Student: A glycine, exposed in a loop with no side chain to cover its backbone, marks our site on a winged helix-turn-helix transcriptional regulator from Belliella kenyensis. The binder is an antibody Fv.

Target: MKSNHGHFKIQSNWISYNDTQKKILQHLFYHNQATISELVEVTGINDKTVRLYLNQFIDNEKVIDRLSDKQRDKNAKYAFKKL

Starting design: VH: EVQLQQSGAELVKPGASVKLSCTASGFGSTFFLIHWVKQRPEQGLEWIGRIQVKYGDTKYDPKFQGKATITADTSSNTAYLQLSSLTSEDTAVYYCARGFHMKYWGQGTTLTVSS VL: DIVLTQSQKFMSTSVGDRVSVTCKASQNIDFNLAWYQQKPGQSPKALIYSADDRNSGVPDRFTGSGSGTDFTLTISNVQSEDLAEYFCQQNYDPPFTFGGGTKLEIK

This is the structural model for those sequences.
Amino acid sequence: MKSNHGHFKIQSNWISYNDTQKKILQHLFYHNQATISELVEVTGINDKTVRLYLNQFIDNEKVIDRLSDKQRDKNAKYAFKKL
Amino acid sequence: EVQLQQSGAELVKPGASVKLSCTASGFGSTFFLIHWVKQRPEQGLEWIGRIQVKYGDTKYDPKFQGKATITADTSSNTAYLQLSSLTSEDTAVYYCARGFHMKYWGQGTTLTVSS
Amino acid sequence: DIVLTQSQKFMSTSVGDRVSVTCKASQNIDFNLAWYQQKPGQSPKALIYSADDRNSGVPDRFTGSGSGTDFTLTISNVQSEDLAEYFCQQNYDPPFTFGGGTKLEIK
């Protein structure tokens, strides 16, 4: 049986994430990848805050990758880092 | 063609309840927000609240807490606005709008509360 | 609640003019400001989001500008079909309040 939280590298930090952060991570787990625009619709949180959380997941937690080779790609996808 | 189709006009008595609907079609995703907006000629536009249709998460303007209940049915891509204990102050046009940036709007539903 | 003030309720213009509609927020909302057009008997139409981002299908003559507390919708080369009421809205913090509206009329 597949678990939403079973094999996340983030399991030890789950309790500390707020509801918006959890929604982002859960959506990426079930749907593999998403754009900023899609995550805004999922969470109901503005683009700036969604981008802030994604950057924290990328830079601080090192659990998310940005899937684009272009610096300014509004259609860039974000996904869990494959390890 | 993307569309938001709202239910028809309502004429109701004070003290009653009413449930308005907003159905999304032509969109590729079921992960979306629906907002509800009230418009009275002299009061302008008032944001009532929103729902994330897939997950059911809601947010309300405190002024409408207890008056408005927003729900959704994911299988039919429909959001609902229920208004309770109706008074003449609830007479208005009610719009639904889709997306965080409210790009798409329904045609509006006229509610008349009259004794 | 964040209050949005559109100080001019009515503005007069002529076809071909340049007109600016203003919106002032009661606190800093960064770029979280949208503009809508509403013609009589119609639903609002989304023009601008995030202060200066034009929605698809909106003519280039509609330009949004500003940040923080002071925002402007500029309509260059006004056309007869631009005669409508214009509303600003903030989506910085719920409730996502609207301005009082500005009716654009032709002389």

How do they meet?

Tutor: All structures and outcomes here come from computer prediction, with no assay behind them. H: and L: mark the heavy and light chains, each numbered sequentially, and target residues have no prefix.

That glycine, G44, is covered by H:L33, H:R50 and H:F100, and H:R50 hydrogen bonds to its backbone. H:F31 lies against the helical residues H27, H31 and V42. H:Q52 hydrogen bonds to the E41 backbone and H:H101 to D47, while salt bridges join H:D57 to K23 and L:D30 to K48. Each round is compared with the parent sequence, the best design so far.

Student: What does H:L33Y + H:F100N do?

Tutor: It gives a poorer predicted binder, so the parent sequence stays. H:L33 in CDR-H1 rests on G44, while H:F100 in CDR-H3 spans V40, G44, I45 and N46 and makes a backbone hydrogen bond to E41. The variant cannot be placed reliably. Tyrosine may crowd the loop, or asparagine may cover too little of it, but the pair doesn't separate these possibilities.

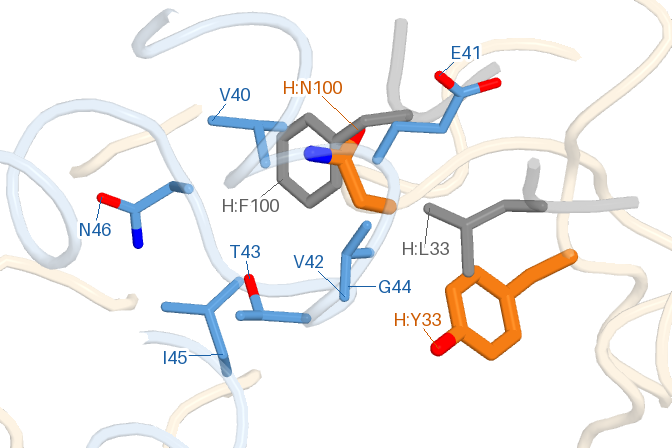
H:L33Y + H:F100N near V40, E41, G44, I45 and N46, with old side chains gray, new ones orange and target residues blue. Each close-up shows one of several predicted models, with close polar atoms joined by dashes; some don't hold up in repeat predictions, and the text doesn't count them.

Student: And L:D30E, in CDR-L1?

Tutor: Predicted binding is about the same, and aspartate stays. Glutamate carries the same charge on a longer arm and still pairs with K48, so this salt bridge seems to accept either length.

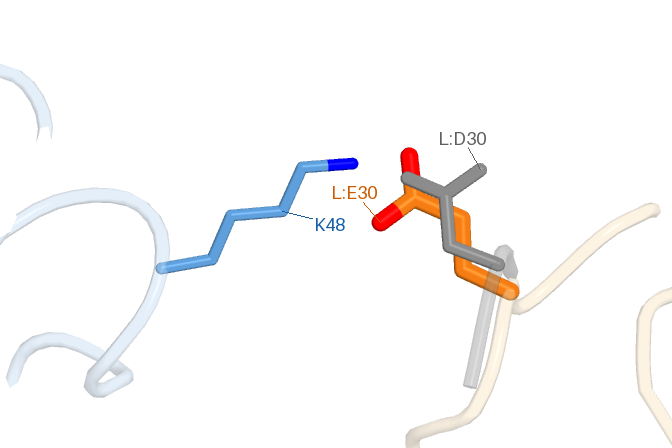
L:D30E beside target K48.

Student: What about H:Q52D + L:D30Q?

Tutor: That is a poorer predicted binder and is dropped. No dependable pose emerges, so we can only reason from the old contacts. Glutamine at H:52, in CDR-H2, can donate a hydrogen bond to the E41 backbone, which aspartate ordinarily cannot. At L:30, glutamine lacks the charge that pairs with K48. Either loss could matter.

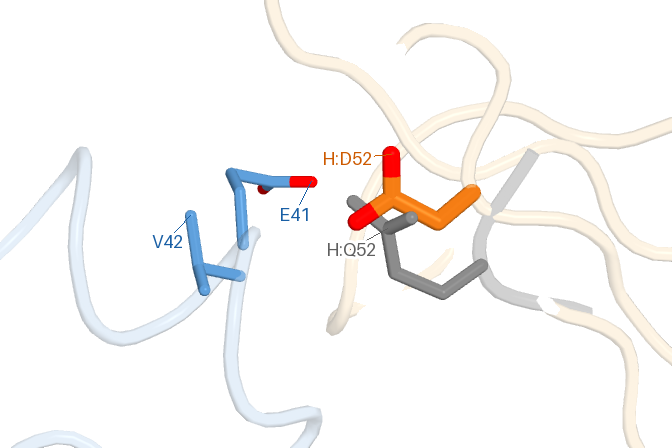
H:Q52D near target E41 and V42.

Student: How does H:D57Y fare?

Tutor: It is a better predicted binder and becomes the parent sequence. This CDR-H2 position trades its salt bridge for packing against K23, whose long hydrocarbon stem can suit an aromatic ring. Nearby, H:Y55 gains hydrogen bonds to H27 and H31, and H:L33 settles against E41, although H:H101 loses its bond to D47. The benefit may come from this wider adjustment as well as the ring itself.

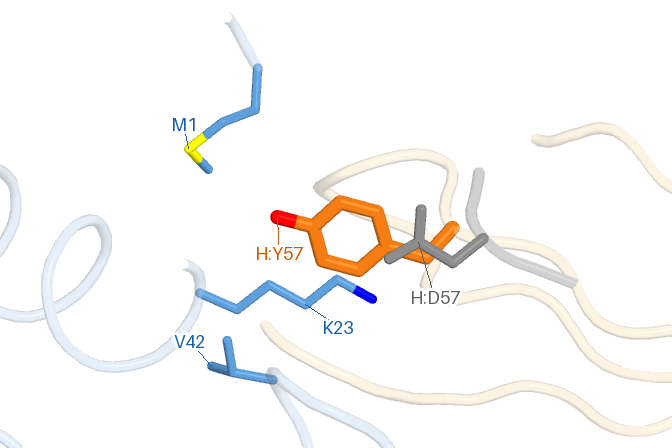
H:D57Y with target M1, K23 and V42.

Student: What comes of H:F100Y + L:P94L?

Tutor: A better predicted binder results, and both substitutions carry forward. Tyrosine keeps the phenylalanine's contacts with V40, G44, I45 and N46, along with the backbone bond to E41. Neither proline nor leucine at L:94, in CDR-L3, touches the target consistently. The contacts don't explain the gain.

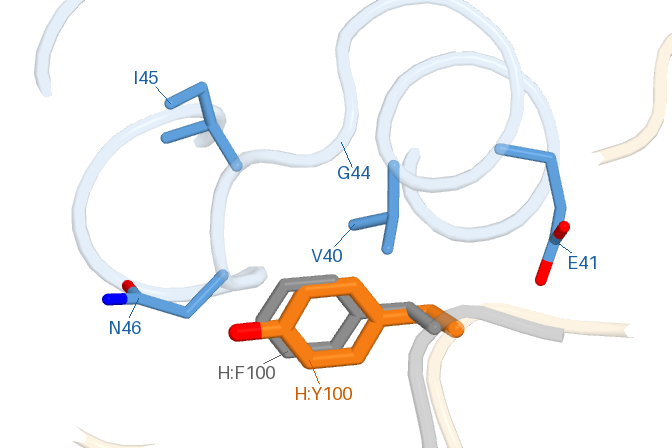
H:F100Y among target V40, E41, G44, I45 and N46.

Student: And the reversal, H:Y57D?

Tutor: It makes a far poorer predicted binder, so tyrosine stays. The salt bridge to K23 returns, but H:Y55 loses its hydrogen bonds to H27 and H31. Those bonds appear with tyrosine at H:57 and vanish without it here, suggesting that the ring helps position its neighbour. An attractive charge pair can cost more than it supplies.

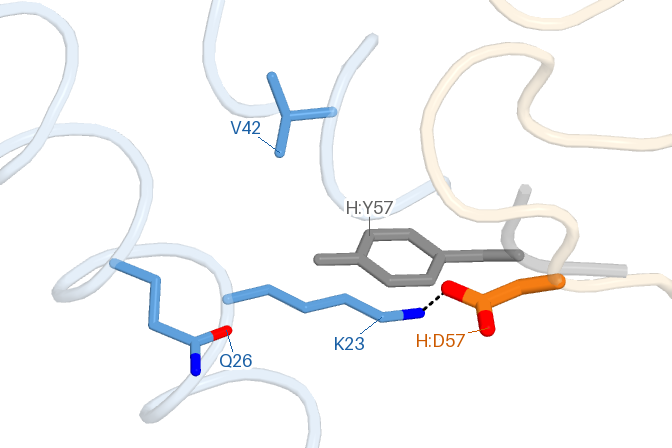
H:Y57D near target K23, Q26 and V42.

Student: What happens with H:Y55V?

Tutor: The variant is a poorer predicted binder and is set aside. Tyrosine at this CDR-H2 position hydrogen bonds to H27 and H31 and leans on H27 and V42. Valine, shorter and without a hydroxyl, makes no lasting contact. The binder also sits differently, so the effect may extend beyond that side chain.

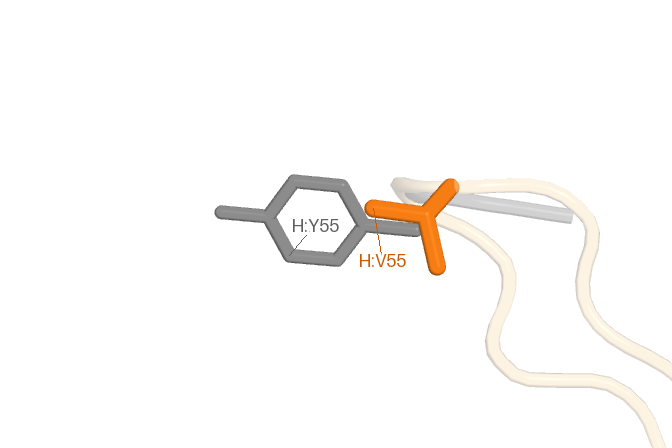
H:Y55V, with the old binder laid onto the new pose.

Student: How about H:L33W + H:Y100V?

Tutor: This is a much poorer predicted binder, and neither substitution is kept. In the parent sequence, H:L33 fits against E41 and G44, and H:Y100 covers V40 and the loop. The variant's placement is too uncertain to read contacts from. As in the first round, H:33 grows while H:100 loses its ring, so crowding and lost coverage are both plausible.

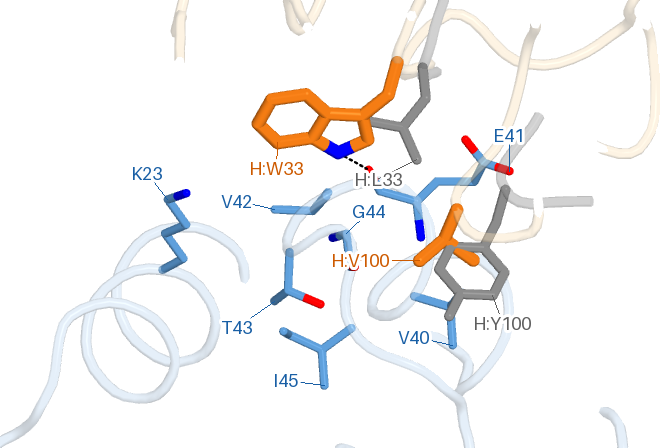
H:L33W + H:Y100V with target residues including V40, E41, G44 and I45.

Student: What does H:G28S + H:I34M give?

Tutor: A better predicted binder, which becomes the parent sequence. Neither CDR-H1 position holds a contact with the target before or after, so the interface offers no explanation. Serine might restrain the loop, or methionine might alter the packing beneath it, but both ideas are conjecture.

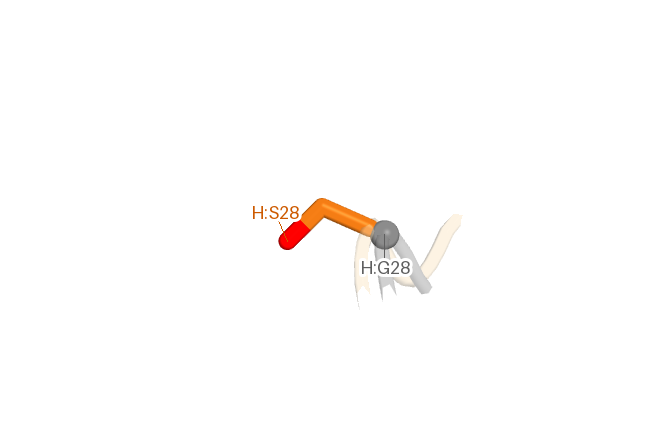
H:G28S, with no target residue close enough to draw.

Student: And H:K54Y?

Tutor: That yields a better predicted binder and is carried forward. Lysine at this CDR-H2 position only grazes H31, whereas tyrosine lies against it. H:F31 also picks up packing with E38 and V42. A flat ring probably suits the histidine better than a flexible, charged chain does, and may help seat the phenylalanine.

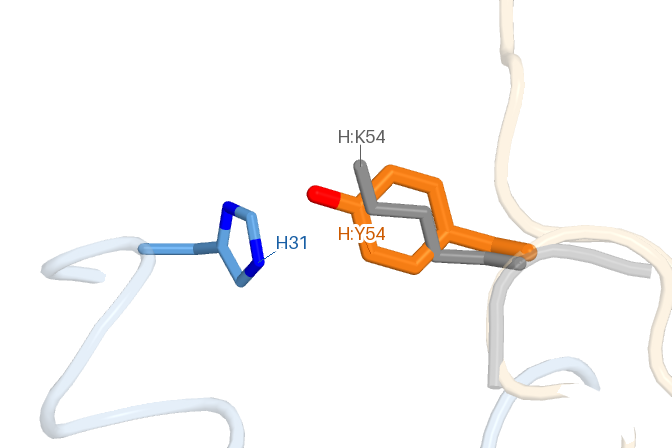
H:K54Y beside target H31.

Student: What is the effect of H:F32H?

Tutor: The result is a poorer predicted binder, so phenylalanine remains. Either residue at this CDR-H1 position merely brushes E41, yet with histidine the adjacent H:F31 loses E38 and V42. H:F32 may therefore support its neighbour in a way the smaller, more polar ring cannot.

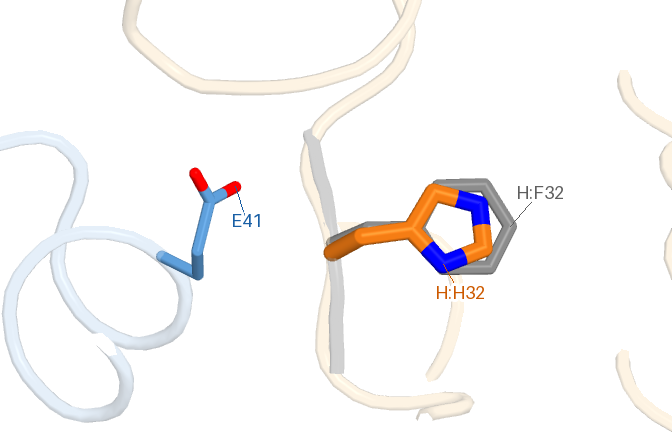
H:F32H near target E41.

Student: How does H:R50H + H:Y57Q turn out?

Tutor: It is a far poorer predicted binder, leaving the parent sequence unchanged. Arginine reaches from CDR-H2 to lie against G44 and bond to its backbone, while the shorter histidine makes no consistent contact. Glutamine at H:57 hardly meets K23, where tyrosine packs. Separate parts of the interface suffer together, so neither substitution takes the blame alone.

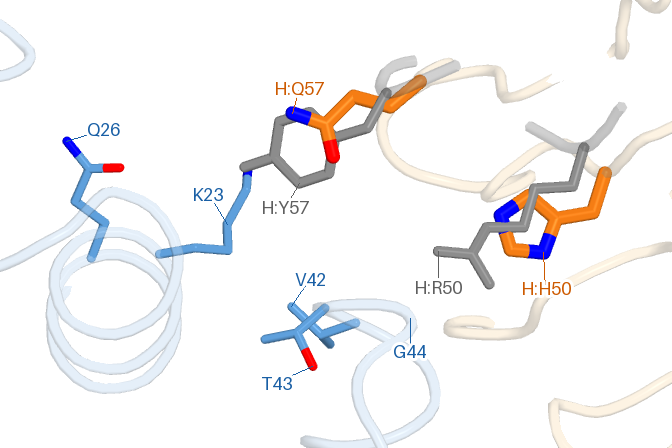
H:R50H + H:Y57Q with target K23, Q26, V42, T43 and G44.

Student: What about H:F31N + H:Y55R?

Tutor: The pair produces a much poorer predicted binder and is discarded. In the parent sequence, H:F31 nestles among H27, H31, E38 and V42, while H:Y55 bonds to H27 and rests on V42. There is no trustworthy pose for the variant. Replacing these rings with a small amide and a flexible cation probably strips packing from the helices.

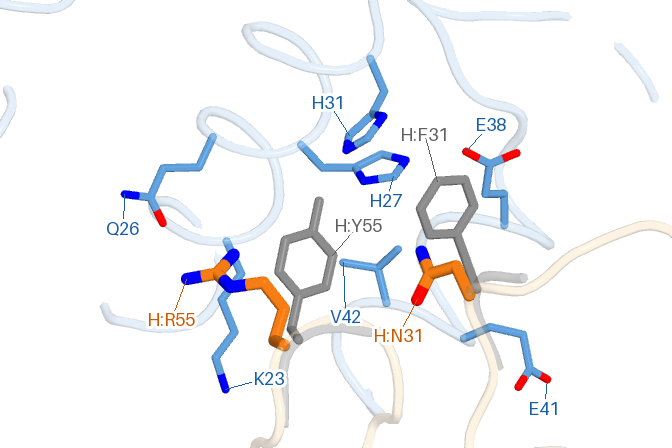
H:F31N + H:Y55R laid onto the earlier design's pose, near target residues including H27, H31, E38 and V42.

Student: And H:F31R + H:Y57H?

Tutor: A far poorer predicted binder comes out, and the parent sequence stands. Arginine hydrogen bonds to H31 and lies against it, but gives up the phenylalanine's contacts with H27, E38 and V42. H:Y54 loses H31 too. Histidine at H:57 keeps the K23 packing and adds a hydrogen bond. The new polar bonds apparently fail to replace broad packing, though neither substitution is tested alone.

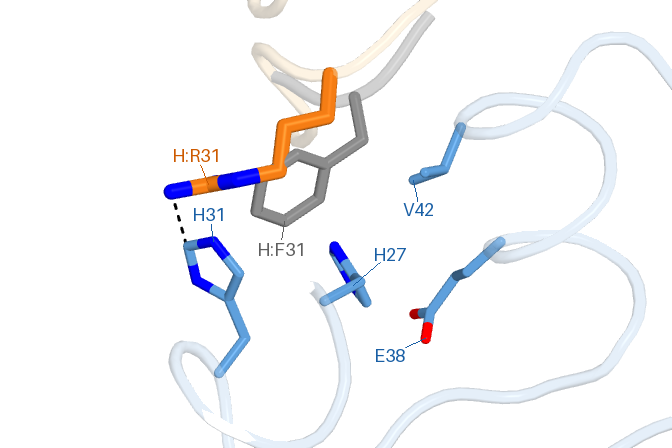
H:F31R among target H27, H31, E38 and V42.

Student: What does H:Y100F do?

Tutor: It leaves predicted binding essentially level, and tyrosine is retained. Both rings cover V40, G44, I45 and N46 and keep the backbone bond to E41, so the hydroxyl looks dispensable. This hints that L:P94L contributes to the earlier joint gain, but the surrounding sequence has changed since then.

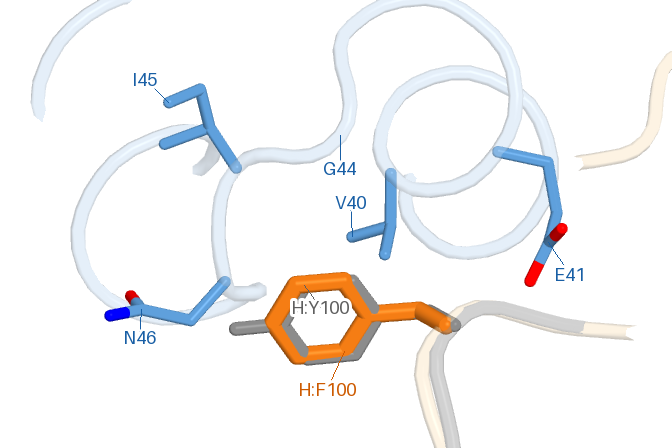
H:Y100F with target V40, E41, G44, I45 and N46.

Student: And H:G99K, in CDR-H3?

Tutor: That makes a far poorer predicted binder, so glycine stays. It scarcely touches E41, whereas lysine presses against that residue without forming a salt bridge. Meanwhile H:F31 loses E38 and V42. The added bulk may push the binder off its seat on the helix, despite the complementary charge.

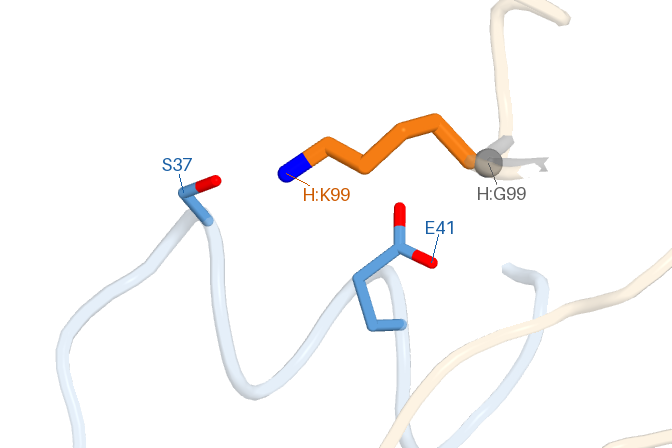
H:G99K near target S37 and E41.

Student: Which design is best overall?

Tutor: The one carrying H:G28S + H:I34M + H:K54Y + H:D57Y + H:F100Y + L:P94L. It is a far better predicted binder than the start, with a confidently modelled interface.

Final design: VH: EVQLQQSGAELVKPGASVKLSCTASGFSSTFFLMHWVKQRPEQGLEWIGRIQVYYGYTKYDPKFQGKATITADTSSNTAYLQLSSLTSEDTAVYYCARGYHMKYWGQGTTLTVSS VL: DIVLTQSQKFMSTSVGDRVSVTCKASQNIDFNLAWYQQKPGQSPKALIYSADDRNSGVPDRFTGSGSGTDFTLTISNVQSEDLAEYFCQQNYDLPFTFGGGTKLEIK

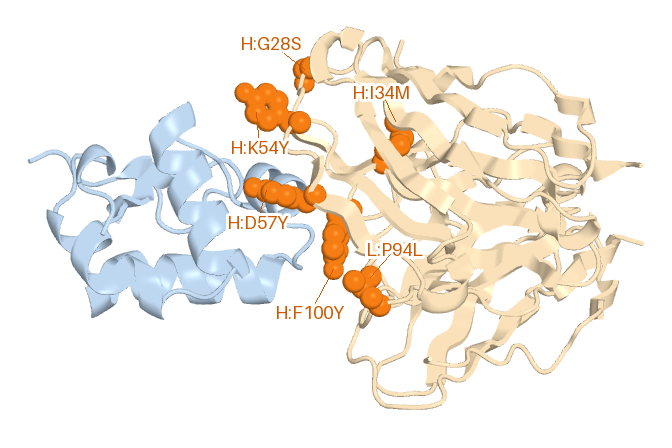
The whole final complex, with the target pale blue, the binder pale orange and side chains that differ from the start as orange spheres.

Student: So what does this target want from a binder?

Tutor: The predictions favor heavy-chain aromatic rings across the helices: H:F31 among H27, H31, E38 and V42, H:Y54 on H31, H:Y55 on V42 with a hydrogen bond to H27, and H:Y57 along K23. Over V40 and the G44 loop, either phenylalanine or tyrosine serves at H:100.

They also favor keeping the moderate-sized H:L33 against E41 and G44, and the long hydrogen-bond donors H:R50 and H:Q52 at the G44 and E41 backbones. The evidence for these, for H:F31 and for needing a ring at H:100 rests on contacts and paired substitutions. H:F32 and the tiny H:G99 seem to support the fit indirectly, and H:S28, H:M34 and L:L94 accompany gains that the contacts leave unexplained.

The predictions argue against adding bulk at H:99, shortening the side chains that reach the target's backbone, and trading ring packing for an isolated salt bridge or hydrogen bond, even where the target residue is charged.